# Side-chain preferences of an antibody Fv against a DUF5071 domain-containing protein

The surface that the antibody covered on the DUF5071 domain-containing protein had three parts: a lysine-rich loop, a loop bearing aspartate, asparagine and tryptophan, and a helical patch of aromatic rings flanked by acidic groups. All structures and outcomes described here were predicted by computation, not measured, and real binding may differ.

Target sequence: MDIRELIPKHKKDFESIEKLKTLDLEELKLILPELLEWLQDMNWPIAREIQTILLHFPEDLTPHIRRIFRTSDGEWKYWILYSLLTDLPKHILIDLKPDLERINNYPTEDEKSSDLKYIVEDLLQRLE

Starting Fv: VH: EVQLVQSGAEVKKPGESLKISCKGSGYNLLHYYIGWVRQMPGKGLEWMGIIRLLPSKIRYSPSFQGQVTISADKSITTAYLQWSSLKASDTAMYYCARLLGQTYLAYWGQGTLVTVSS VL: DIVMTQTPLSSPVTLGQPASISCRSSQSLLDDYGNTYLSWLQQRPGQPPRLLIYDVSKRFSGVPDRFSGSGAGTDFTLKISRVEAEDVGVYYCMQGLQYPWTFGGGTKVEIK

In silico complex, binder last:
Amino acid sequence: MDIRELIPKHKKDFESIEKLKTLDLEELKLILPELLEWLQDMNWPIAREIQTILLHFPEDLTPHIRRIFRTSDGEWKYWILYSLLTDLPKHILIDLKPDLERINNYPTEDEKSSDLKYIVEDLLQRLE
Amino acid sequence: EVQLVQSGAEVKKPGESLKISCKGSGYNLLHYYIGWVRQMPGKGLEWMGIIRLLPSKIRYSPSFQGQVTISADKSITTAYLQWSSLKASDTAMYYCARLLGQTYLAYWGQGTLVTVSS
Amino acid sequence: DIVMTQTPLSSPVTLGQPASISCRSSQSLLDDYGNTYLSWLQQRPGQPPRLLIYDVSKRFSGVPDRFSGSGAGTDFTLKISRVEAEDVGVYYCMQGLQYPWTFGGGTKVEIK
Repeated sequence: MDIRELIPKHKKDFESIEKLKTLDLEELKLILPELLEWLQDMNWPIAREIQTILLHFPEDLTPHIRRIFRTSDGEWKYWILYSLLTDLPKHILIDLKPDLERINNYPTEDEKSSDLKYIVEDLLQRLE
Repeated sequence: EVQLVQSGAEVKKPGESLKISCKGSGYNLLHYYIGWVRQMPGKGLEWMGIIRLLPSKIRYSPSFQGQVTISADKSITTAYLQWSSLKASDTAMYYCARLLGQTYLAYWGQGTLVTVSS
Repeated sequence: DIVMTQTPLSSPVTLGQPASISCRSSQSLLDDYGNTYLSWLQQRPGQPPRLLIYDVSKRFSGVPDRFSGSGAGTDFTLKISRVEAEDVGVYYCMQGLQYPWTFGGGTKVEIK
């Protein structure tokens, strides 16, 4: 079975969600970038289910989160901060401190327009 | 249960400005869409637009684009609907509603009656 | 804009009898993935609207099972299996497929 066929195909694809729950962690790690795309808006019907799945792999998320921070999609960045980073263990969150500091000190236009400042400040304060 | 509380009824004259409010409870409303709906006396419902307070996003119905301003104050979880110059044809009941997801108007405020007469 | 047409305009019903309300859209409400964006609202006299049915047939929280929705494409129906006094009011269908979101003209349900 091609695991990529289990990547959700639309915002209401709960059938794929139920199949993803049957996979082991090593299989799910192969599609983390694609699963993270479903956190672009936490108002999407399947977004909370995807968040729950992703938080089983906190150590594996960091490289993919950095890649998202390099995009120009400020709303996606906001939802990643809100839905994942607020629940990451401190020892993993600290690996993202340089990225949080960059956003805090040198925000891009998408990061300004998506109101990242306050959540980034809160996360940085947690690391002090 | 989600609660939306709207500002009280308004009696205005044509040409006056007005800002009415819709207050949500708690942080959860910051991340949800709130829609504005007009109901003219004895008439049906008209969708005016939506706002998500954080991250901020606003969309207007074309019929209301440029006619009203939708805005918010995130610090008090309040959305606003605003006219710079009211017309008698703005006389209506105005509702706010929190969406279920991105599409369905699920949790409604009690409404604000706006009366504009000379 | 998608035009939503409701029939009848008024539905007087004897208590305990069924009521049926029709809604037709000017174009299909089906998206490319098979999702249909149709909801039903109830507005009791002097009250704000409330959501009854979303996704064509799903009852919202707290809605009694005497309310049911059905339909596909452009044709949708709200049924009340046994009308009660509290069901008096105006019922609206709404499409959420494309902006601007649009409502039907409403159907008044009343006890005769």

Binder residues are marked HC (heavy chain) or LC (light chain), and unmarked residues belong to the target. Numbering is sequential along each chain and follows no antibody scheme. Each design was built on the running best, initially the starting Fv.

## 1. HC Leu54Ile and LC Asp55Asn

Set against the starting Fv, the variant combining HC Leu54Ile and LC Asp55Asn was far inferior in predicted binding. HC Leu54, in CDR-H2, had rested against Tyr78 and Asp115, while LC Asp55, in CDR-L2, had formed a salt bridge with Lys12. Isoleucine branches closer to the backbone, and asparagine lacks the charge. The variant could not be placed reliably on the target, and either substitution may have been responsible.

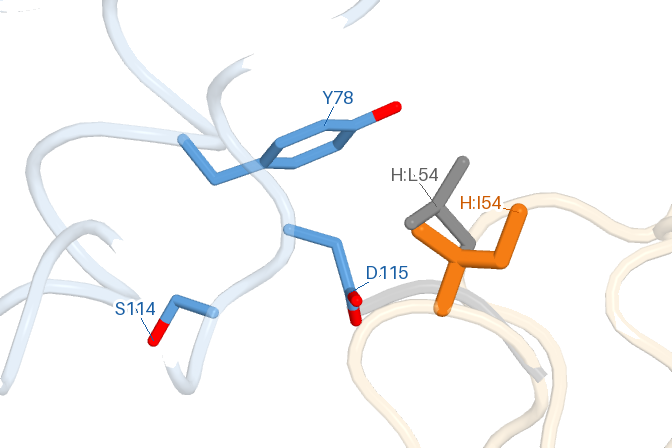
HC Leu54Ile overlaid on the earlier pose near Tyr78, Ser114 and Asp115, with the old side chain gray, the new one orange and target residues blue. The close-ups each come from a single predicted structure, whose polar contacts are dashed; the text counts only contacts that most of the models share.

## 2. HC Tyr32Trp and HC Tyr33Ile

With HC Tyr32Trp and HC Tyr33Ile, predicted binding moved sharply downward. In CDR-H1, HC Tyr32 had only grazed Asn43, whereas HC Tyr33 had lain against it and hydrogen-bonded to Asp41. No dependable complex emerged. Isoleucine cannot supply that bond, although the bulkier tryptophan may also have contributed.

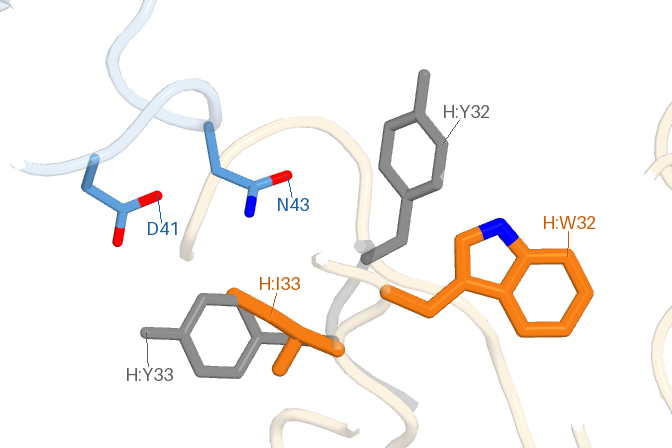
HC Tyr32Trp and HC Tyr33Ile overlaid on the earlier pose, with Asp41 and Asn43.

## 3. LC Leu30Gln

For the LC Leu30Gln variant, predicted affinity improved greatly, and it became the running best. Neither side chain at this CDR-L1 position made lasting contact with the target, and a backbone hydrogen bond between HC Ser56 and Asp115 disappeared. The contacts did not explain the gain.

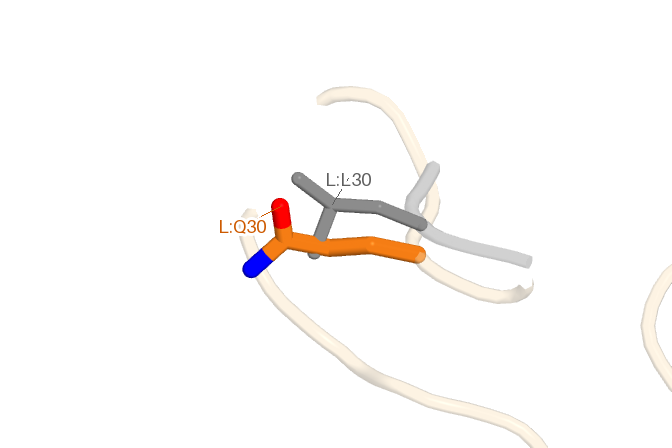
LC Leu30Gln, with no target residue near enough to be drawn.

## 4. HC Gln102Thr

Against the running best, HC Gln102Thr won on predicted affinity and was carried forward. The CDR-H3 glutamine had lain against Asn43 and Trp44, hydrogen-bonding to the latter, while threonine kept only the Asn43 contact. A shorter polar side chain may lose less freedom on binding, but the contacts alone did not account for the improvement.

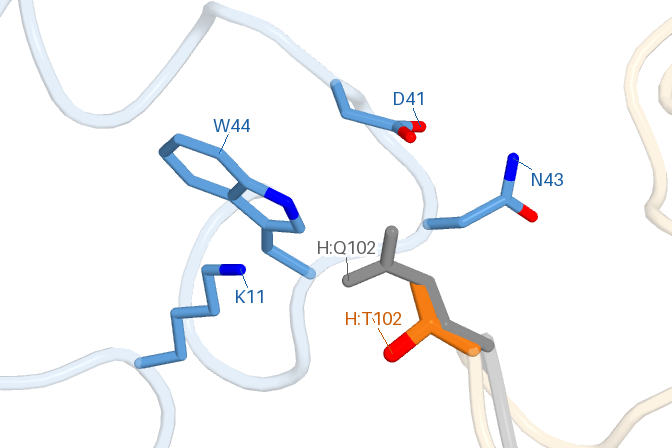
HC Gln102Thr beside Lys11, Asp41, Asn43 and Trp44.

## 5. LC Asp55Trp

Modelling suggested that LC Asp55Trp greatly loosened binding relative to the running best. The aspartate had paired with Lys12, and its large, neutral replacement left the binding arrangement uncertain. Together with the earlier asparagine design, this pointed to a need for negative charge here, although bulk may also have mattered.

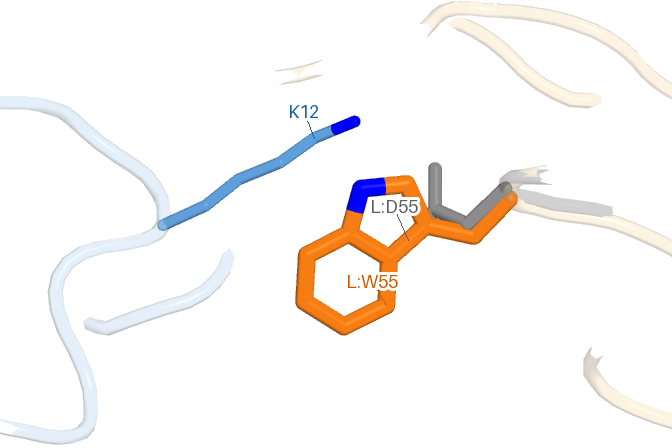
LC Asp55Trp overlaid on the earlier pose, with Lys12.

## 6. HC Pro55Leu

Compared with the running best, HC Pro55Leu was far inferior in computed binding. This CDR-H2 proline had nestled against Glu75, Tyr78 and Trp79 on the helical patch, and the variant had no well-defined placement. Proline's compact ring may both fit that surface and hold the loop in shape.

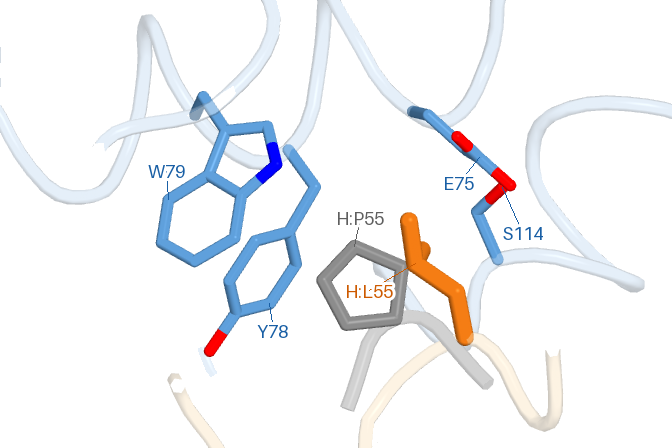
HC Pro55Leu overlaid on the earlier pose, with Glu75, Tyr78, Trp79 and Ser114.

## 7. HC His31Leu

HC His31Leu sent predicted binding steeply downward. The CDR-H1 histidine had sat among Tyr78, Trp79 and Tyr82, with a hydrogen bond to Tyr78 and a backbone hydrogen bond to Asn43. The leucine variant gave no trustworthy complex, suggesting that hydrophobicity could not replace a flat, polar ring.

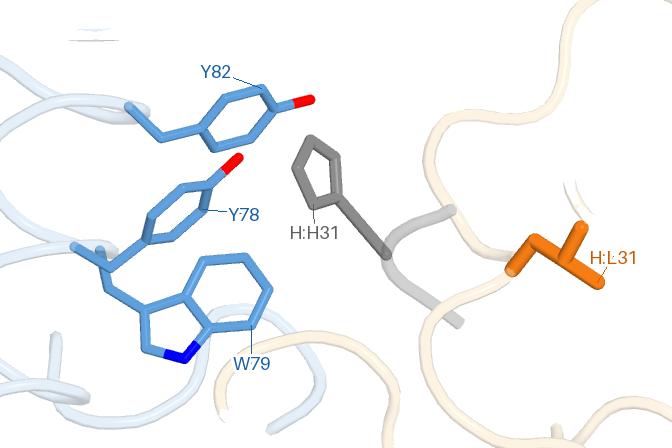
HC His31Leu overlaid on the earlier pose, with Tyr78, Trp79 and Tyr82.

## 8. HC Arg52Gly

For HC Arg52Gly, computed affinity declined severely. The CDR-H2 arginine had formed salt bridges with Asp41 and Glu75 while leaning on Trp79. Glycine made no persistent contact, and HC Leu54 also lost touch with Asp115. The long cationic side chain probably anchored the binder to loop and helix at once.

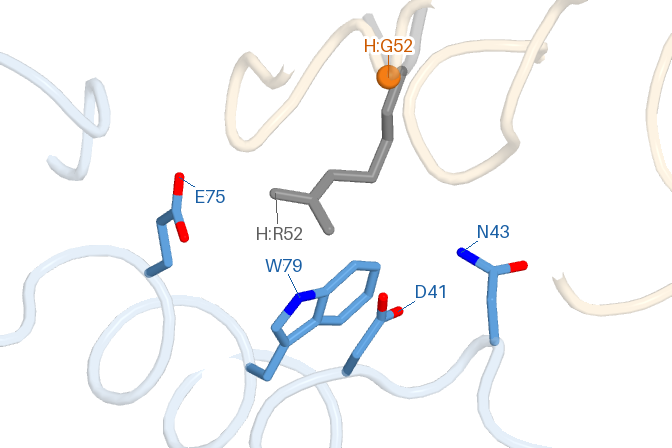
HC Arg52Gly beside Asp41, Asn43, Glu75 and Trp79.

## 9. HC Tyr33Lys

HC Tyr33Lys lost heavily to the running best on predicted affinity. Tyrosine had hydrogen-bonded to Asp41 and rested on Asn43. Lysine could in principle pair with the aspartate, yet the variant's position remained unresolved, so complementary charge appeared insufficient.

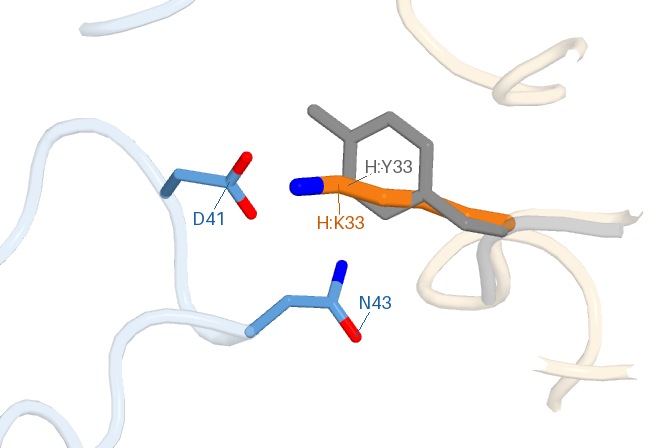
HC Tyr33Lys overlaid on the earlier pose, with Asp41 and Asn43.

## 10. HC His31Tyr

Modelling indicated that HC His31Tyr loosened binding markedly. No reliable arrangement replaced the histidine's fit against Tyr78, Trp79 and Tyr82. Tyrosine keeps a ring and a hydrogen-bonding group but is longer. Taken with the leucine result, this implied that both size and polarity mattered.

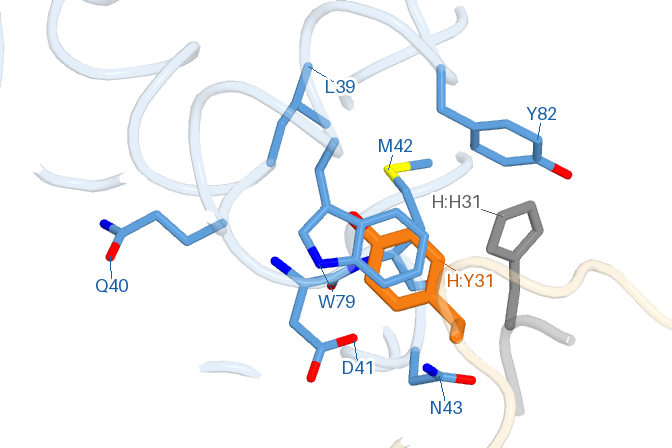
HC His31Tyr overlaid on the earlier pose, with residues including Asp41, Asn43, Trp79 and Tyr82.

## 11. HC Tyr33Leu

Set against the running best, HC Tyr33Leu was far inferior in predicted binding. Leucine offers neither a hydroxyl for Asp41 nor a flat face for Asn43, and the complex could not be modelled with confidence. The result was consistent with the earlier paired design containing isoleucine here.

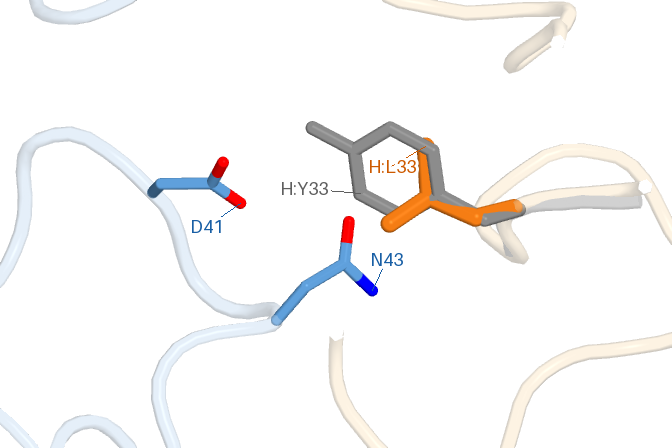
HC Tyr33Leu beside Asp41 and Asn43.

## 12. HC Leu53Ile and HC Thr103Asp

With HC Leu53Ile and HC Thr103Asp, predicted binding moved upward, and both substitutions entered the running best. HC position 53, in CDR-H2, made no lasting contact before or after. In CDR-H3, aspartate replaced an unengaged threonine and formed a salt bridge with Lys11.

Elsewhere, HC Thr102 gained a hydrogen bond to Lys11, HC His31 gained one to Tyr82, and HC Tyr33 settled against Asp41. An acid facing the basic loop was the likelier explanation, but neither substitution was tested alone.

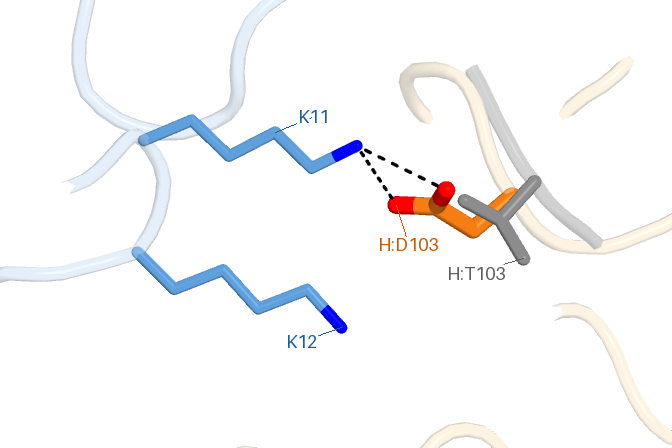
HC Thr103Asp beside Lys11 and Lys12.

## 13. HC Tyr33Phe and LC Tyr37Asn

For the variant combining HC Tyr33Phe and LC Tyr37Asn, predicted affinity declined. Phenylalanine stayed against Asn43 but, lacking the hydroxyl, no longer engaged Asp41. In CDR-L1, LC Tyr37 had lain along Lys11 and Lys12, whereas asparagine held neither, and LC Asn35 also lost its packing against Lys12. The cost could not be divided between the substitutions.

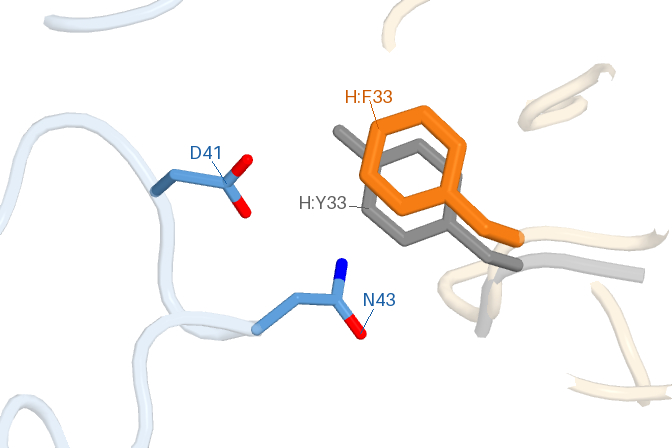
HC Tyr33Phe beside Asp41 and Asn43.

## 14. HC Tyr33Gln

Against the running best, HC Tyr33Gln lost on computed affinity. Glutamine merely brushed Asp41 and Asn43, which tyrosine had contacted closely. The hydrogen bond from HC His31 to Tyr82 and a salt bridge from HC Lys57 to Glu75 also disappeared. Across all replacements here, the likely requirement was a rigid ring that presented a hydroxyl to Asp41.

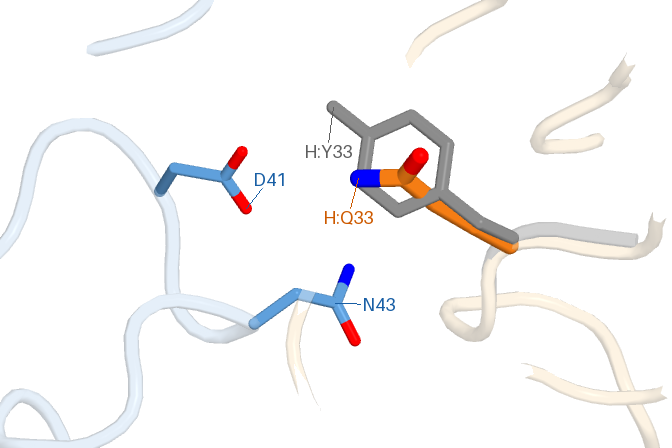
HC Tyr33Gln beside Asp41 and Asn43.

## 15. HC Tyr32His

The modelled complex suggested that HC Tyr32His left binding about unchanged, and the substitution was not retained. Both rings only skimmed Asn43, as expected of a peripheral position. HC His31 lost its hydrogen bond to Tyr82 without evident cost.

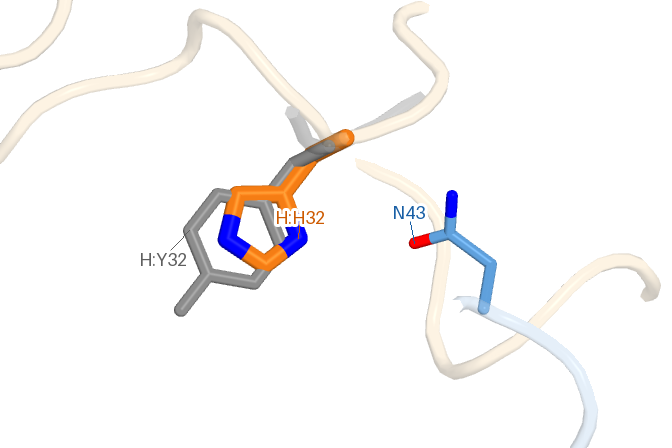
HC Tyr32His beside Asn43.

## The best design and the preferences of the target

The best design overall carried LC Leu30Gln, HC Leu53Ile, HC Gln102Thr and HC Thr103Asp. Its interface was modelled with confidence, and its predicted binding was far better than that of the starting Fv.

Final Fv: VH: EVQLVQSGAEVKKPGESLKISCKGSGYNLLHYYIGWVRQMPGKGLEWMGIIRILPSKIRYSPSFQGQVTISADKSITTAYLQWSSLKASDTAMYYCARLLGTDYLAYWGQGTLVTVSS VL: DIVMTQTPLSSPVTLGQPASISCRSSQSLQDDYGNTYLSWLQQRPGQPPRLLIYDVSKRFSGVPDRFSGSGAGTDFTLKISRVEAEDVGVYYCMQGLQYPWTFGGGTKVEIK

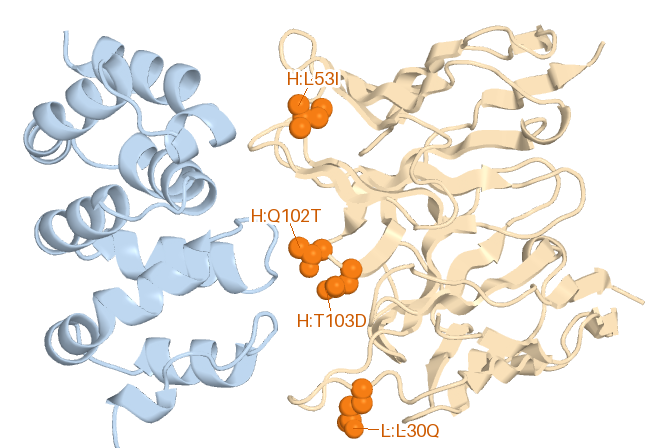
The whole final complex, with the target pale blue, the binder pale orange and side chains that differ from the start as orange spheres.

At the helical patch and the Asp41 loop, the predictions favored a small polar ring at HC His31, a hydroxyl-bearing ring at HC Tyr33, a long cation at HC Arg52 and a compact, rigid residue at HC Pro55. HC Leu54 added packing, while HC Lys57 and framework HC Lys74 paired with Glu75 and Asp115 respectively, although their separate contributions were untested.

At the lysine-rich loop, they favored designs with acids at LC Asp55 and HC Asp103, facing Lys12 and Lys11, and with the ring of LC Tyr37 along both lysines. The evidence for HC Asp103 and LC Tyr37 came only from paired substitutions. HC Thr102 and LC Gln30 were preferred for less clear reasons, and HC position 32 tolerated histidine.

The changes to avoid, on these predictions, were removing the charge of HC Arg52 or LC Asp55, enlarging HC Pro55, and replacing HC His31 or HC Tyr33 with side chains that reproduced only part of their shape and chemistry.